Mutating a nanobody against an MmcQ-like protein

Target, the MmcQ-like protein from Actinomycetes: MTPQELSECALELPGTLDDEAFGPGATVFKVEGKVFAILQDETDSQPAQVTLKCAPDLALHLRDQYPAVGPGYHVNKRHWNTVVLDSTIPSPEVREMVEHSWDRVVAGMTKAARDRLTLQRG

Starting nanobody binder, numbered sequentially along its chain: QLQLVESGGGLVQAGGSLRLSCTASGSILFEGWFRQGPGKEREFVAVIESSRGIPYYVDSVKGRFTISRDNAKNTLYLQMNSLKSEDTAVYYCAALALMPGEWDIYWGKGTRVTVSS

Modelled complex:
Amino acid sequence: MTPQELSECALELPGTLDDEAFGPGATVFKVEGKVFAILQDETDSQPAQVTLKCAPDLALHLRDQYPAVGPGYHVNKRHWNTVVLDSTIPSPEVREMVEHSWDRVVAGMTKAARDRLTLQRG
Amino acid sequence: QLQLVESGGGLVQAGGSLRLSCTASGSILFEGWFRQGPGKEREFVAVIESSRGIPYYVDSVKGRFTISRDNAKNTLYLQMNSLKSEDTAVYYCAALALMPGEWDIYWGKGTRVTVSS
Repeated sequence: MTPQELSECALELPGTLDDEAFGPGATVFKVEGKVFAILQDETDSQPAQVTLKCAPDLALHLRDQYPAVGPGYHVNKRHWNTVVLDSTIPSPEVREMVEHSWDRVVAGMTKAARDRLTLQRG
Repeated sequence: QLQLVESGGGLVQAGGSLRLSCTASGSILFEGWFRQGPGKEREFVAVIESSRGIPYYVDSVKGRFTISRDNAKNTLYLQMNSLKSEDTAVYYCAALALMPGEWDIYWGKGTRVTVSS
């Protein structure tokens, strides 16, 4: 999955907005004001990567299954993975990881926020 | 919550230098400087990506400004050289940080830089 494809996948999710407040280096994807994905652009020497929320047991499983999946940045490694976008993970599985992150963040929201998102799904 | 404290602003003659500082602690992925000049919208100046150490600059400051971080002091710096009247603005420190289980964007209160001719 390319960074462009990841951005498209994230923006398809209900209530998702992107934010490039930090200039050219990163795109932050939010739902109801909460971050669920941070896409860091590729460099000359490093591929792009995305930070995603994940259930703790699934996060450990994905790190064991895929070399491109590692613990999230700094503390709270239990709930956040970093996924390197080096094309070694099939695109459908990366899409599922993005959707899972959105679901985990939405699950922590108020009923009013979740209801707004449900209406968007129609 | 994360608190960002800027310092180092002031009055300086054109061609002069200033060094801005911002103290912040926590799990910071991006941190940087933004500015808002008189009658203008806030614009990106310089950011640094902490995980890979990659700096980014707006074109108008390339070669004159340098962003850096002292990890031991949890301090972000902006070295501003060859200052021009167009650099007059309120400068804001900002961070994309993970605080108790959530990522968010945090902003400082700003420090004023005035460049006189």

All structures and binding effects here are computed predictions, not experimental findings.

Mutant 1. Binder Trp103 rests against target Val35, Ile38, Thr51 and Trp80. How does Trp103→Leu compare with the starting design on binding? Result: Behind it in the prediction. Leucine loses Thr51, and binder Leu29 trades target Ile38, Gln40 and Tyr73 for Val75. This largely hydrophobic patch may need a broad aromatic ring.

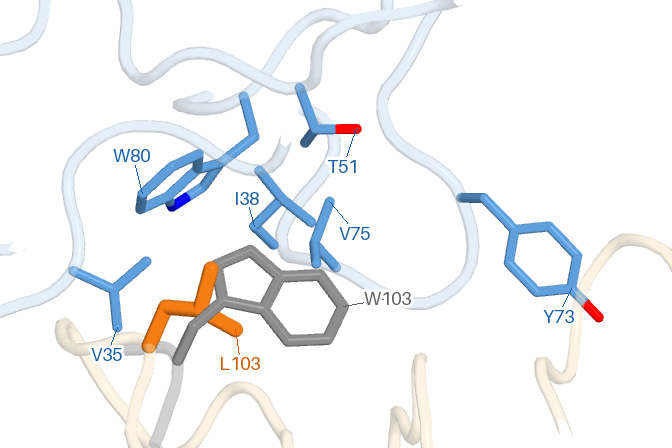
Trp103→Leu near target Val35, Ile38, Thr51 and Trp80, with the old side chain gray, the new one orange and target residues blue. In every panel, a dashed line is a polar contact in that particular model; the text follows the consensus of the predictions, so the two can differ.

Mutant 2. Binder Glu102 forms a salt bridge with target Lys34. Which way does affinity move with Glu102→Trp? Result: Predicted affinity stays about level, and the starting design is kept. Tryptophan lies against Lys34 without pairing charges, and binder Leu96 loses target Val28. Nonpolar contact may offset the missing salt bridge.

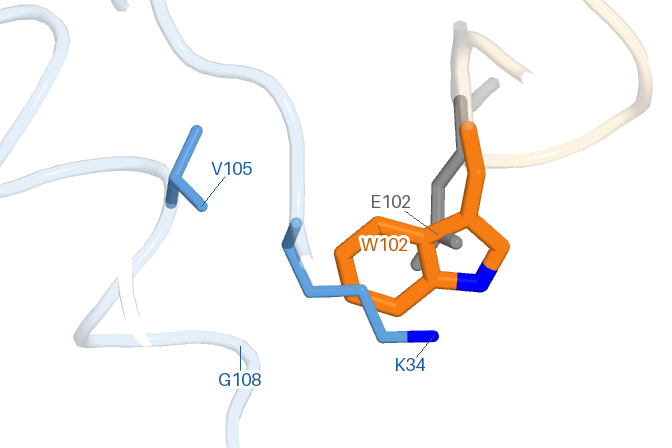
Glu102→Trp beside target Lys34.

Mutant 3. Binder Tyr56 touches target Pro24 and Gly25. After Tyr56→Val, does the nanobody bind more or less avidly? Result: Apparently neither; modelled binding looks about the same, and tyrosine stays. Valine reaches only Pro24, so the Gly25 contact seems dispensable in this design.

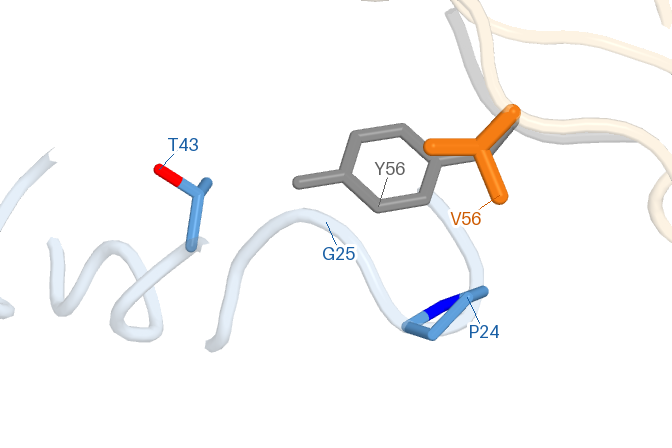
Tyr56→Val with target Pro24, Gly25 and Thr43.

Mutant 4. Binder Glu49 hydrogen-bonds to Gln40, on a target strand. What does Glu49→Asp do to binding? Result: Predicted binding becomes much stronger, and this mutant becomes the working design. Aspartate keeps the same charge and partner, so its contacts do not explain the gain. Perhaps the shorter side chain makes the bond with less strain.

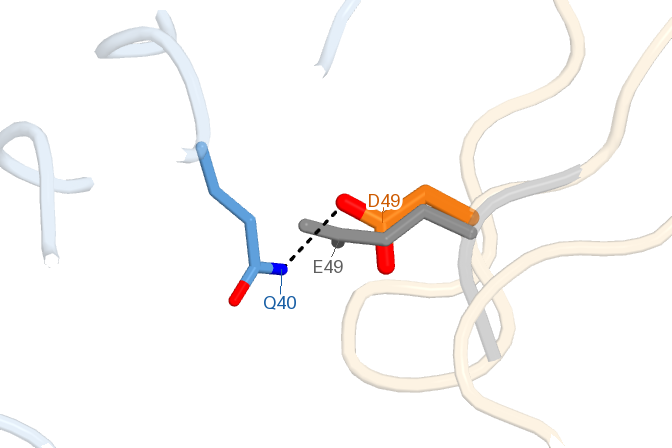
Glu49→Asp beside target Gln40.

Mutant 5. Binder Arg52 hydrogen-bonds to the backbone of target Asp41 and touches Gln46 in the same loop. Would Arg52→Phe hurt binding? Result: Yes, it is predicted to hurt badly. Phenylalanine keeps Gln46 but cannot make the bond. Binder Ser50 also loses target Tyr73, and binder Ser51 its bond to target Gln40, suggesting that arginine anchors its neighbours.

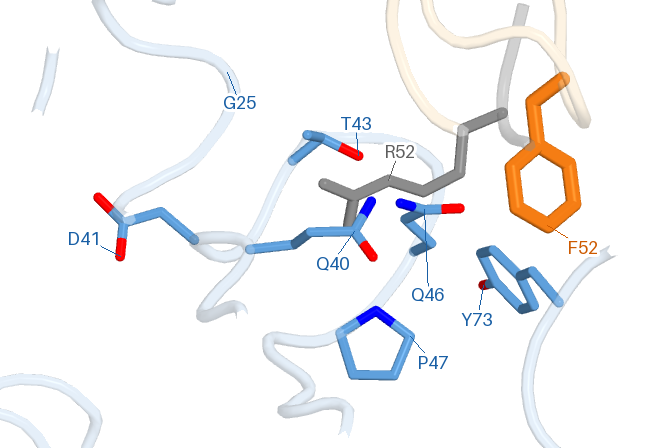
Arg52→Phe with target Gln40, Asp41, Gln46 and Tyr73.

Mutant 6. Binder Ala95 grazes target Phe22, while binder Trp103 now meets target Val35, Ile38, Val75 and Trp80. How does Ala95→Trp + Trp103→Val stack up against the working design? Result: Far behind it on predicted binding. Trp95 gains no contact, Val103 keeps only Val35 and Trp80, and binder Leu29 and Ser50 lose target Gln40 and Tyr73, respectively. Crowding at 95, lost coverage at 103, or both could be responsible.

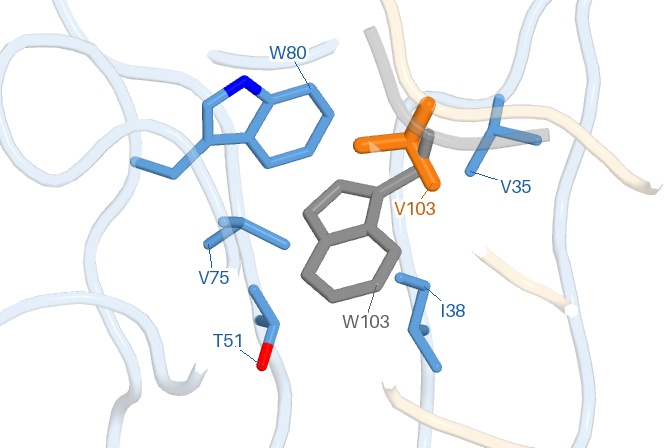
Trp103→Val with target Val35, Ile38, Val75 and Trp80.

Mutant 7. With Asp49 in the binder, its Tyr56 still lies on target Pro24 and Gly25. Which way does affinity move with Tyr56→Val now? Result: Downward, in the prediction. Valine has no lasting hold on the target, and binder Phe30 loses Gly25, although binder Arg52 gains target Gln49. The value of tyrosine's reach apparently depends on the surrounding sequence.

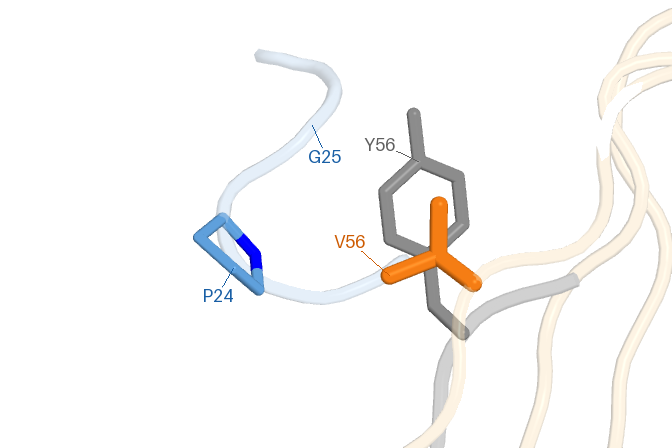
Tyr56→Val beside target Pro24 and Gly25.

Mutant 8. Binder Ala95 only brushes target Phe22. After Ala95→Arg, is binding more or less avid? Result: Much less avid, as modelled. Arginine also hardly reaches Phe22, and binder Ser50 loses target Tyr73. The contacts explain little; a long, charged side chain here may disturb the binder's own loop.

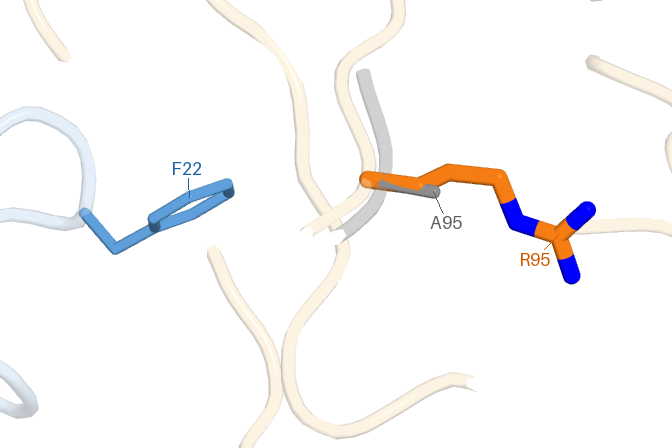
Ala95→Arg near target Phe22.

Mutant 9. Binder Phe30 sits against target Phe22, Gly25, Ala26 and Gln40. What consequence does Phe30→Lys have? Result: Computed binding becomes much weaker. Lysine touches Phe22 and hydrogen-bonds to the backbone of target Phe22 and Pro24, while binder Arg52 gains bonds to target Gln46 and Gln49. These bonds probably cannot repay the loss of the ring's packing and the cost of partly burying a charge.

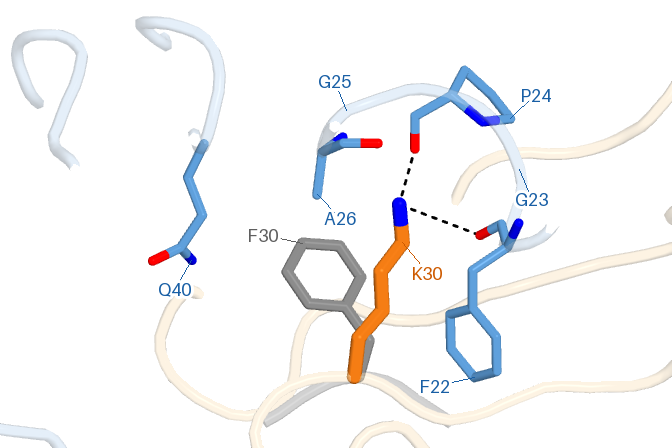
Phe30→Lys with target Phe22, Pro24, Gly25, Ala26 and Gln40.

Mutant 10. Binder Asp104 skims target Lys30 and Val35, and binder Ile105 touches target Phe22. Would Asp104→Ser + Ile105→Tyr hurt binding? Result: No, little effect is predicted, and the pair is not carried forward. Ser104 makes no stable contact. Tyr105 keeps Phe22, hydrogen-bonds to target Asp19 and adds Ala21, Val28 and Lys30, while binder Leu96 loses Val28. Gains and losses may cancel.

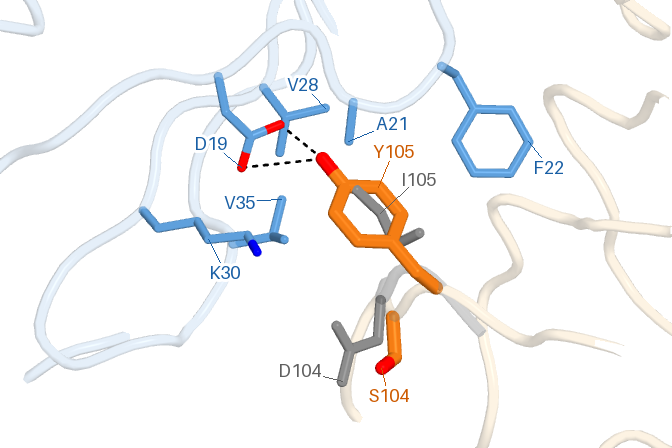
Asp104→Ser + Ile105→Tyr with target Asp19, Phe22, Val28, Lys30 and Val35.

Mutant 11. Binder Ser27 touches target His74 and hydrogen-bonds to its backbone; binder Phe30 covers target Phe22, Gly25, Ala26 and Gln40. Where does Ser27→Gly + Phe30→Ile stand against the working design? Result: Behind it on modelled binding. Gly27 loses the bond and only grazes target His74 and Val75, while Ile30 retains just Phe22 and Ala26. Either smaller residue could account for the decline.

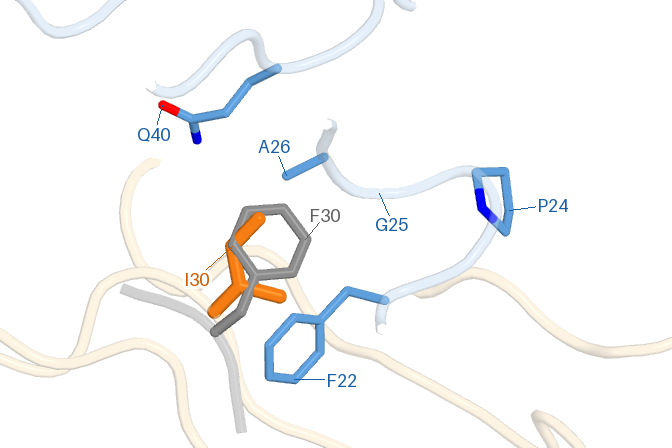
Phe30→Ile with target Phe22, Gly25, Ala26 and Gln40.

Mutant 12. Binder Arg52 holds the target's Asp41 backbone and lies against its Gln46. Which direction does affinity take with Arg52→His? Result: Sharply downward, by prediction. Like phenylalanine, histidine keeps only Gln46, and the links from binder Ser50 and Ser51 to target Tyr73 and Gln40 disappear. Histidine can donate hydrogen bonds, so arginine's length or charge probably matters.

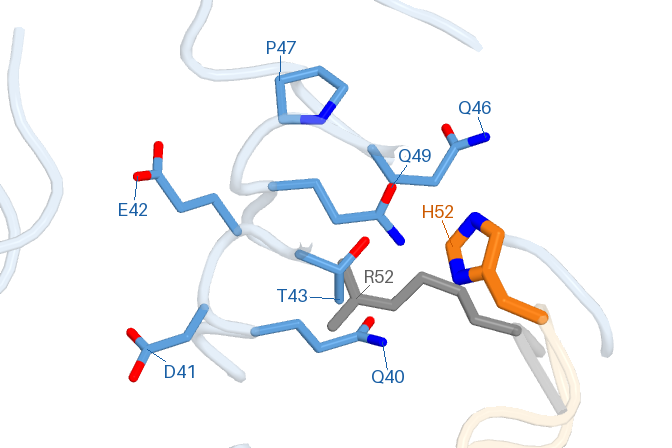
Arg52→His with target Gln40, Asp41 and Gln46.

Mutant 13. Binder Ala94 rests on target Phe22, which binder Val47 scarcely reaches. After Val47→Trp + Ala94→Val, does the nanobody bind more or less avidly? Result: Far less avidly, the prediction suggests. Val94 keeps Phe22, while Trp47 meets target Phe22, Gly25 and Ala26 and hydrogen-bonds to the Phe22 and Pro24 backbone. Among other shifts, binder Leu29 loses target Gln40 and binder Phe30 loses Gly25. Despite the new contacts, the added bulk may crowd this target loop.

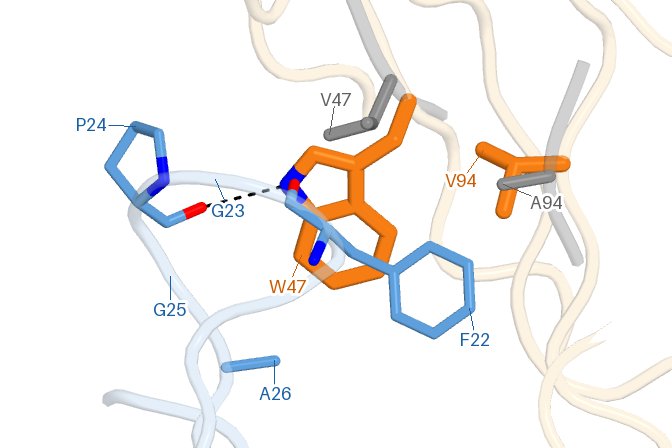
Val47→Trp + Ala94→Val along the target stretch from Phe22 to Ala26.

Mutant 14. Binder Leu29 spans target Ile38, Gln40 and Tyr73, and binder Ala95 lies at the fringe of target Phe22. What does Leu29→Ile + Ala95→Phe mean for binding? Result: Predicted binding weakens. Ile29 keeps only Gln40, Phe95 adds nothing, and binder Ser50 loses Tyr73, as in the other mutants enlarging position 95. Isoleucine's different branching may also contribute.

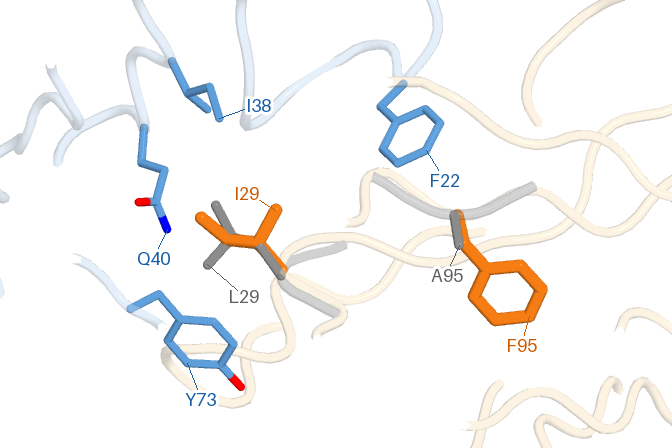
Leu29→Ile + Ala95→Phe with target Phe22, Ile38, Gln40 and Tyr73.

Mutant 15. Binder Ser50 touches target Tyr73, and binder Trp103 covers target Val35, Ile38, Val75 and Trp80. Would Ser50→Leu + Trp103→Tyr hurt binding? Result: No, it is expected to help, and both mutations join Asp49 in the working design. Leu50 stays on Tyr73, while Tyr103 exchanges Val75 for target Thr51 and His74. Binder Ser27 and Gly101 gain backbone hydrogen bonds to target His74 and Lys53, respectively. Leucine may offer Tyr73 more nonpolar surface, and the slimmer ring at 103 may let its loop settle, but neither mutation is tested alone.

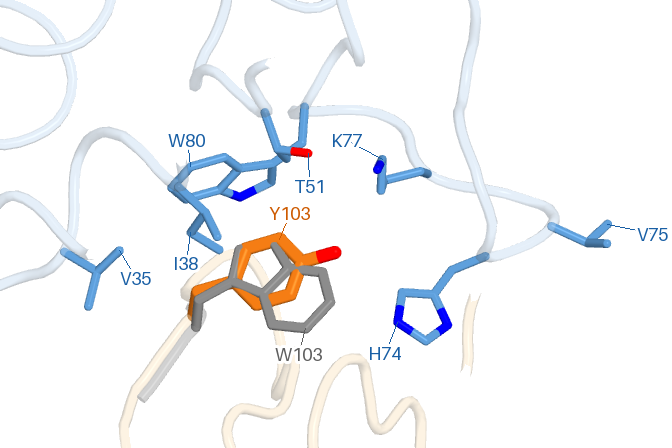
Trp103→Tyr with target Val35, Ile38, Thr51, His74 and Trp80.

Mutant 16. Binder Leu29 contacts target Ile38, Gln40 and Tyr73, and binder Asp49 hydrogen-bonds to that same Gln40. How does Leu29→Phe + Asp49→Gln measure up to the working design? Result: Far behind it on computed binding. Both keep their partners; Phe29 adds target Thr51, and binder Gln49 bonds to the target's Gly25 backbone. Some contacts appear elsewhere, but binder Tyr103 loses Thr51, Phe30 loses Gly25, and Ser27 loses its backbone bond to target His74. The larger side chains may displace their neighbours.

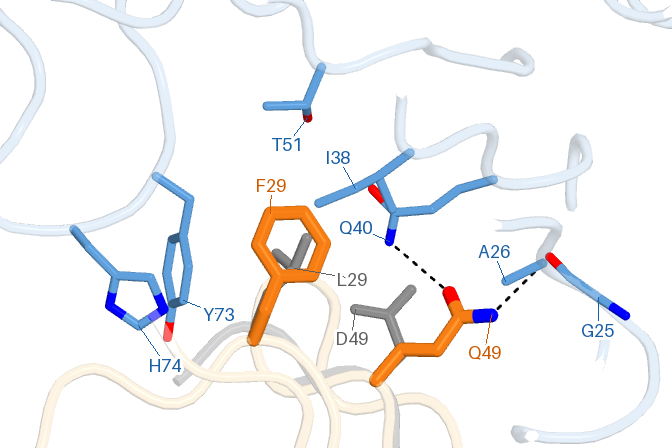
Leu29→Phe + Asp49→Gln with target Gly25, Ile38, Gln40, Thr51 and Tyr73.

The best design overall carries Glu49→Asp + Ser50→Leu + Trp103→Tyr. It is predicted to bind far better than the start, with a confidently modelled interface.

Final sequence: QLQLVESGGGLVQAGGSLRLSCTASGSILFEGWFRQGPGKEREFVAVIDLSRGIPYYVDSVKGRFTISRDNAKNTLYLQMNSLKSEDTAVYYCAALALMPGEYDIYWGKGTRVTVSS

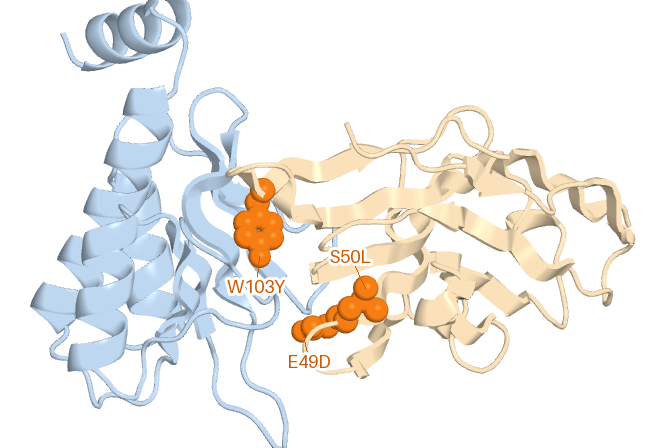
The final complex, with the target pale blue, the binder pale orange and side chains that differ from the start as orange spheres.

What does this target want from a binder? Around the target's Phe22 loop, the predictions favor a hydrophobic cradle that includes binder Phe30, Phe34, Phe44, Tyr56 and Leu96, with compact residues at 47, 94 and 95. Over target Val35, Ile38 and Trp80 they favor an aromatic ring at binder position 103, best as tyrosine in combination with Leu50, which joins Leu29 against target Tyr73. On the polar side, they favor the binder's short Asp49 for target Gln40 and its long Arg52 for the target's Asp41 backbone. Binder positions 102, 104 and 105 appear more tolerant.

The predictions argue against rings at binder position 52, lysine at 30, smaller aliphatic residues at 103, and added bulk at 95 or at 47 and 94 together. They also favor preserving the existing fit over simply adding hydrogen bonds, since several mutants gain bonds yet lose modelled affinity.